# Reading a minibinder's interface with Mini-ribonuclease 3

The target is Mini-ribonuclease 3 from Mesotoga.

Target sequence: MSENSRELSTESMNISDERSGEKLPDVLFQTFADPERLSLDSLSYVGDAVYTLFFRLSTLSRAHRRAGVQHDIVSEYVSARGQHRALEILMPLLTKEEKSLVRRGYNSRGAKKHGDDEDYRMATALEALVGYLYLKGELGHLRELLERVV

Starting binder: DLADRIDDLLDDLFALYFELFADGEAALADEAQALIERLQDAKDDIDEEDDPELKREFAREIADRYREFLDIAEEAGYPIPDSEENLRAFLRDN

Predicted starting complex, target first:
Amino acid sequence: MSENSRELSTESMNISDERSGEKLPDVLFQTFADPERLSLDSLSYVGDAVYTLFFRLSTLSRAHRRAGVQHDIVSEYVSARGQHRALEILMPLLTKEEKSLVRRGYNSRGAKKHGDDEDYRMATALEALVGYLYLKGELGHLRELLERVV
Amino acid sequence: DLADRIDDLLDDLFALYFELFADGEAALADEAQALIERLQDAKDDIDEEDDPELKREFAREIADRYREFLDIAEEAGYPIPDSEENLRAFLRDN
Repeated sequence: MSENSRELSTESMNISDERSGEKLPDVLFQTFADPERLSLDSLSYVGDAVYTLFFRLSTLSRAHRRAGVQHDIVSEYVSARGQHRALEILMPLLTKEEKSLVRRGYNSRGAKKHGDDEDYRMATALEALVGYLYLKGELGHLRELLERVV
Repeated sequence: DLADRIDDLLDDLFALYFELFADGEAALADEAQALIERLQDAKDDIDEEDDPELKREFAREIADRYREFLDIAEEAGYPIPDSEENLRAFLRDN
């Protein structure tokens, strides 16, 4: 088998040195030089994962070692309806630029994948915002916003 | 620059649409959405248009429809902050 599979071992953890000098443990908070140029579908794709991770982490103490309880709590937050409610909380707190991104996400091709499902479209818009803030490196701002939803 | 001004109007309209939908104002929300779609189409038309006079005509039509909706929304209790100033700036650039 080729050396490429072995190059993904623990020693490849320092690959980030080429881009920014950051080590592999920072991969979850990776920045992107120009997230404005990514498609809204790509932003939502990343944002879905980031949003879910935040709520999985923030509900650990409430689950008391019961993953089924944690799953039920997290599912309420990450459902399309739950994300739409979260956007209602967040919208008054957003900057003009962030509101514009939400609008564009709501009108994206990916948001319309299930037709005119309003919860799905608003959830996709929220995920685009979350993905944008994550990739731009606005992690403090992102954390403050998501803490308002909990 | 005209396309940027349309995006400013669209941002205000979407914020209003979001509020109307949340409040259950279905008829006004439908009107806001129809205007949003009209402005998005106009932005595409302007991007394809090279004639400055035709661009000005598009801008006037946009402003007329936008102002008409602003009046309806304000009477229903939903004014858009700074909307008259933003609309004047939009028309001045043309």

All structures and outcomes here are computed predictions about the interface, not measurements.

## Along the binder's first and second helices

Problem: How does Tyr17Val, in the binder's first helix, compare with the starting design?

Solution: Predicted affinity falls sharply. Tyr17 lies against the target's Tyr106 and hydrogen-bonds to both Tyr106 and Glu118. With valine, the binder cannot be placed reliably, perhaps because this short side chain has neither the ring nor the reach of tyrosine.

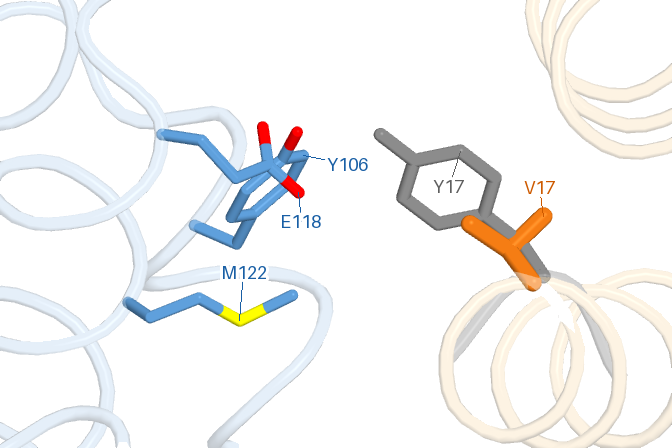
Tyr17Val overlaid on the earlier pose, with the old side chain gray, the new one orange, and target residues Tyr106, Glu118 and Met122 blue. These views use one predicted model apiece and draw its polar contacts as dashes; some don't hold up in repeat predictions, and the text doesn't count them.

Problem: What does Gln33Phe do in the second helix?

Solution: The candidate is a much poorer predicted binder. Gln33 only grazes the target's Tyr106 and Arg121, yet phenylalanine leaves the binding arrangement uncertain. Such light contacts do not explain so large a loss.

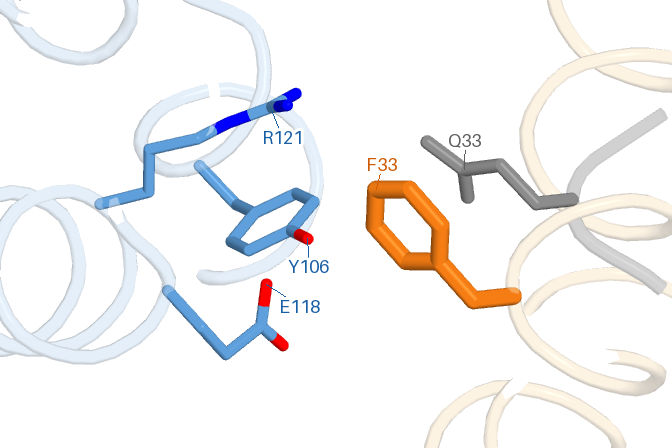
Gln33Phe beside target residues Tyr106, Glu118 and Arg121.

Problem: What follows from Leu10Phe in the first helix?

Solution: Predicted affinity drops steeply. Leu10 rests against the target's Arg103, whereas the mutant has no dependable position on the target. Leucine may suit arginine's hydrocarbon stem in a space too tight for a rigid ring.

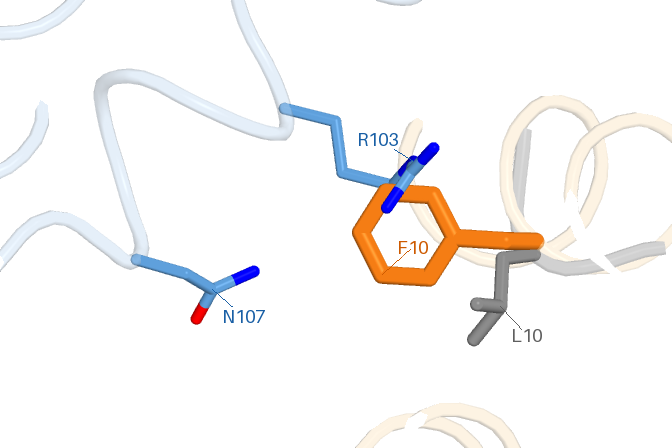
Leu10Phe overlaid on the earlier pose, with target residues Arg103 and Asn107.

Problem: How does Asp11His, one residue along, fare?

Solution: It gives a far poorer predicted binder. Asp11 forms a salt bridge with the target's Arg103 and sits against Ser100, hydrogen-bonding to it. Histidine lacks the negative charge, which may be why no convincing complex emerges.

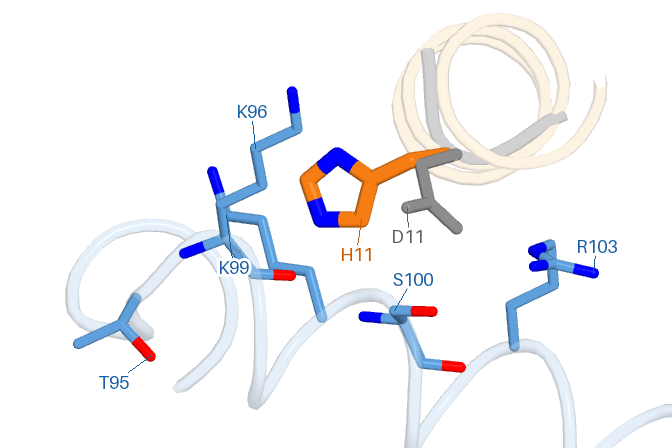
Asp11His overlaid on the earlier pose, near target residues Lys99, Ser100 and Arg103.

Problem: What happens with Gln33Trp in the second helix?

Solution: Predicted affinity falls a long way. Glutamine's faint contact with the target's Tyr106 and Arg121 gives way to an uncertain complex. Together with the phenylalanine result, this suggests that the position prefers a flexible polar side chain to a bulky ring.

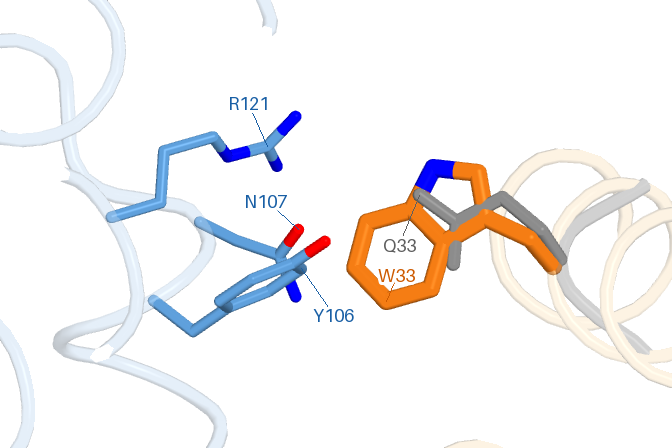
Gln33Trp overlaid on the earlier pose, with target residues Tyr106, Asn107 and Arg121.

Problem: Still working from the starting design, what does Ile36Tyr do in the second helix?

Solution: Predicted affinity rises, making this the best design so far. Ile36 has no consistent contact with the target, but Tyr36 lies against its Arg103, Tyr106 and Asn107 and hydrogen-bonds to Asn107. A long ring with a polar tip plausibly suits this partly aromatic, partly polar patch.

Elsewhere, binder Asp11 settles against target Arg103, and binder Gln33 gains a hydrogen bond to target Glu118. The binder's Phe21 shifts from the target's His84 to Glu88, while binder Tyr17 loses its hydrogen bonds. Tyr36 is carried forward.

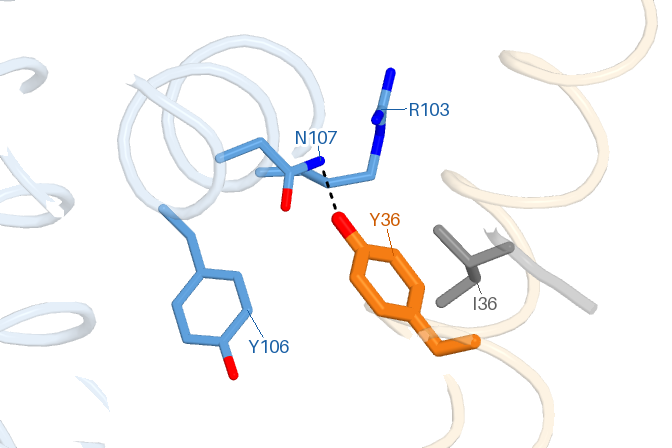
Ile36Tyr with target residues Arg103, Tyr106 and Asn107.

## The later turns of the first helix

Problem: With Tyr36 in place, what is the effect of Ala15Ile?

Solution: Predicted affinity is about unchanged. Ala15 brushes the target's Met91 and Lys99, and isoleucine makes fuller contact with Lys99. Other contacts trade places: for instance, binder Tyr17 replaces Gln33 in hydrogen-bonding to target Glu118. The gains and losses may cancel, and alanine stays.

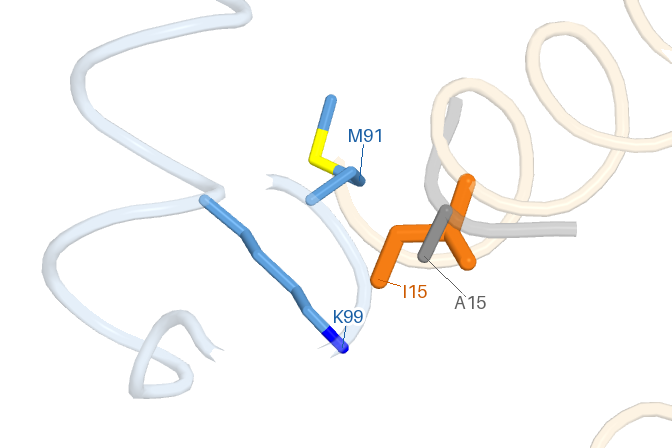
Ala15Ile beside target residues Met91 and Lys99.

Problem: How does the candidate carrying Phe18Arg compare?

Solution: It is a much poorer predicted binder. Phe18 nestles among the target's Leu87, Glu88, Met91 and Met122, and with arginine the binder finds no reliable placement. Despite Glu88, this patch is mostly hydrophobic, so burying a charge there is probably costly.

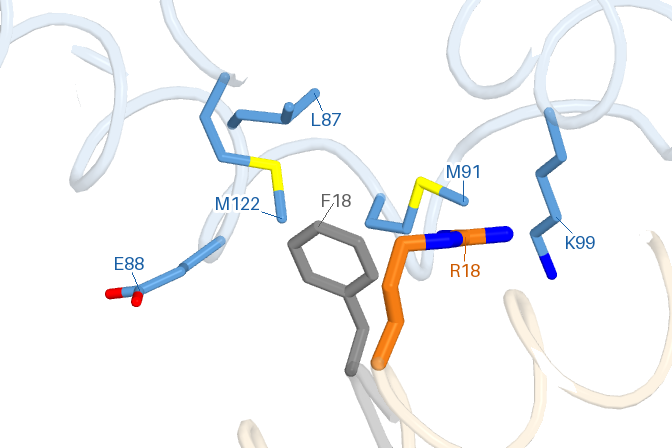
Phe18Arg overlaid on the earlier pose, among target residues Leu87, Glu88, Met91 and Met122.

Problem: What about Phe21Lys, a turn further along?

Solution: Predicted affinity rises sharply. Phe21 leans on the target's Glu88, whereas lysine forms a salt bridge with it. A positive charge likely suits this acidic neighbour better than a nonpolar ring does. Lys21 joins Tyr36 in the best design so far.

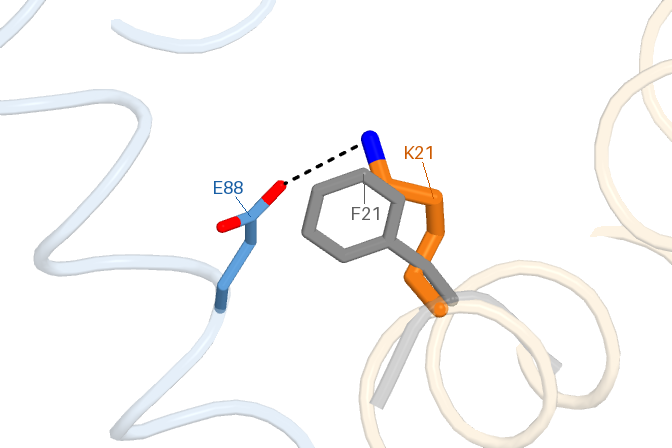
Phe21Lys beside target residue Glu88.

## Around the target's Arg103 and Asn107

Problem: What does Asp11Ser do in the binder's first helix?

Solution: There is a large fall in predicted affinity. Serine scarcely reaches the target's Arg103, giving up both that salt bridge and the hydrogen bond to Ser100. Binder Leu10 also loses its hold on Arg103, and new hydrogen bonds from binder Tyr17 to target His84 and Glu118 do not compensate. As with histidine, the missing negative charge is a likely cause.

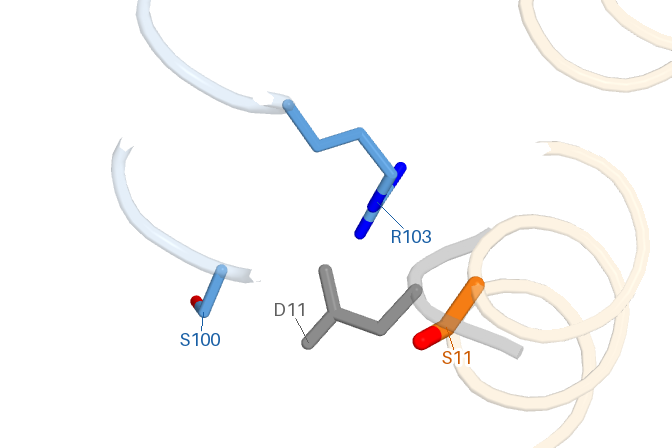
Asp11Ser with target residues Ser100 and Arg103.

Problem: How does Tyr36Leu fare in the second helix?

Solution: The result is a poorer predicted binder. Leucine only skims the target's Tyr106, losing tyrosine's broad contact and its hydrogen bond to Asn107. Among other shifts, binder Phe14 loses contact with target Met122. Like isoleucine, leucine seems too short to span this patch, and Tyr36 stays.

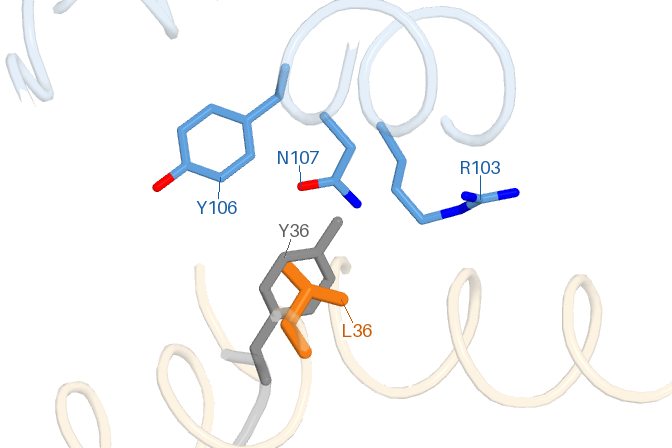
Tyr36Leu with target residues Arg103, Tyr106 and Asn107.

Problem: What is the effect of Leu10Lys in the first helix?

Solution: Predicted affinity falls. Lysine still lies against the target's Arg103, but brings a positive charge close to it. Salt bridges from binder Asp7 to target Arg103 and from binder Glu37 to target Arg121 disappear. Repulsion is a plausible cause, and the earlier phenylalanine result suggests that shape matters here too.

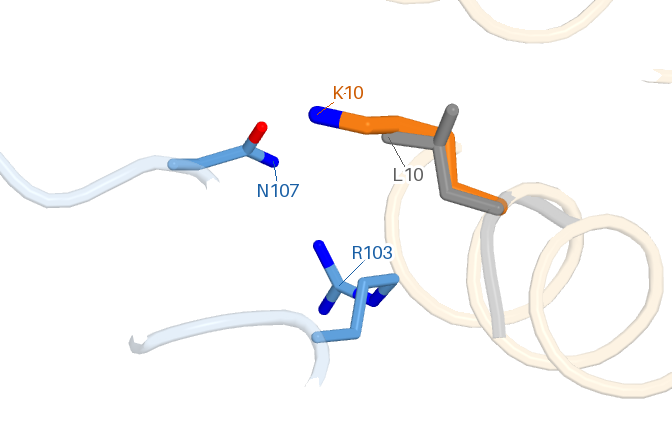
Leu10Lys near target residues Arg103 and Asn107.

Problem: What happens when Gln40Val in the second helix comes together with Arg65Glu in the third?

Solution: The pair makes a better predicted binder. Gln40 hydrogen-bonds to the target's Asn107, while valine only brushes Asn107 and Lys112. Binder position 65 has no lasting target contact before or after. The contacts do not explain the gain, and neither mutation can be credited alone. Both enter the best design so far.

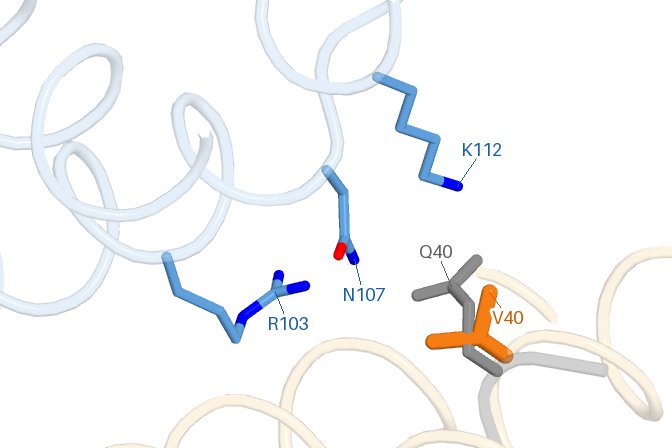
Gln40Val with target residues Arg103, Asn107 and Lys112.

Problem: How do Asp7Met in the first helix and Glu37Gln in the second fare together?

Solution: Predicted affinity drops steeply. Asp7 forms a salt bridge with the target's Arg103, as Glu37 does with its Arg121. With both acids replaced by neutral residues, no trustworthy complex is predicted. Lost charge pairing is a likely reason, though each mutation's share is unknown.

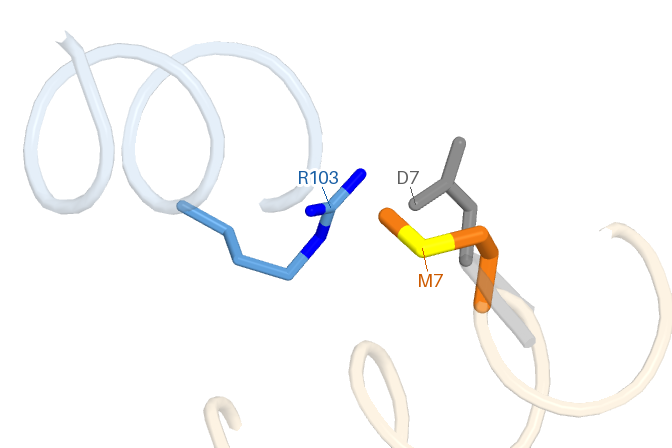
Asp7Met beside target residue Arg103.

Problem: What does Asp7Trp do on its own?

Solution: This candidate is a far poorer predicted binder. Tryptophan lies against the target's Arg103 but cannot reproduce aspartate's salt bridge. Both candidates that replace Asp7 fit the idea that its charge matters more than added nonpolar surface.

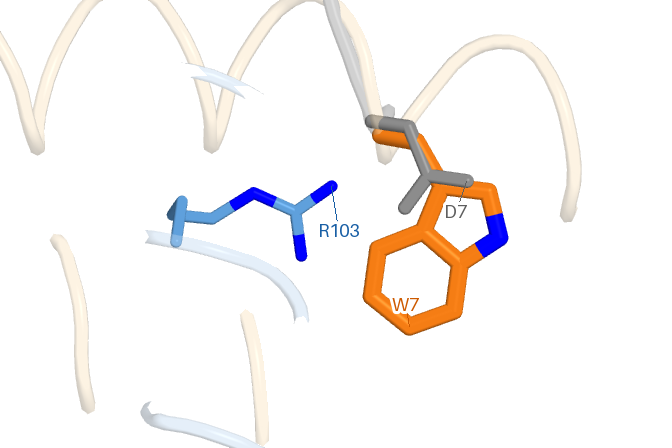
Asp7Trp beside target residue Arg103.

## The whole interface

The best design overall carries Phe21Lys, Ile36Tyr, Gln40Val and Arg65Glu. It is a far better predicted binder than the starting design, and its interface is modelled with confidence.

Final binder: DLADRIDDLLDDLFALYFELKADGEAALADEAQALYERLVDAKDDIDEEDDPELKREFAREIADEYREFLDIAEEAGYPIPDSEENLRAFLRDN

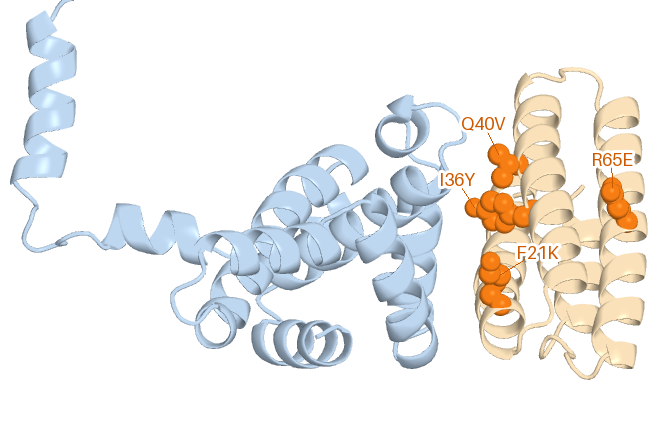
The final complex, with the target pale blue, the binder pale orange, and side chains that differ from the start as orange spheres.

The predictions favor a binder that surrounds the target's Arg103 with acids at positions 7 and 11 and a moderately sized nonpolar residue, leucine, at 10. Binder Glu37 adds a charge pair with target Arg121. The binder's Phe14 and Phe18 cover the hydrophobic surface around target Met91 and Met122, although no candidate varies Phe14. At binder position 36, tyrosine is favored for reaching the target's Arg103, Tyr106 and Asn107, and at 33, glutamine offers a hydrogen bond to target Glu118.

The predictions also prefer lysine to phenylalanine at binder position 21 and tyrosine to valine at 17, though neither is among the final model's main contacts. Val40 and Glu65 are supported only as a pair.

The changes to avoid in the binder, on these predictions, are removing the acids at 7 or 11, placing a ring or positive charge at 10, putting arginine at 18, adding a bulky aromatic at 33, and using a shorter aliphatic side chain at 36.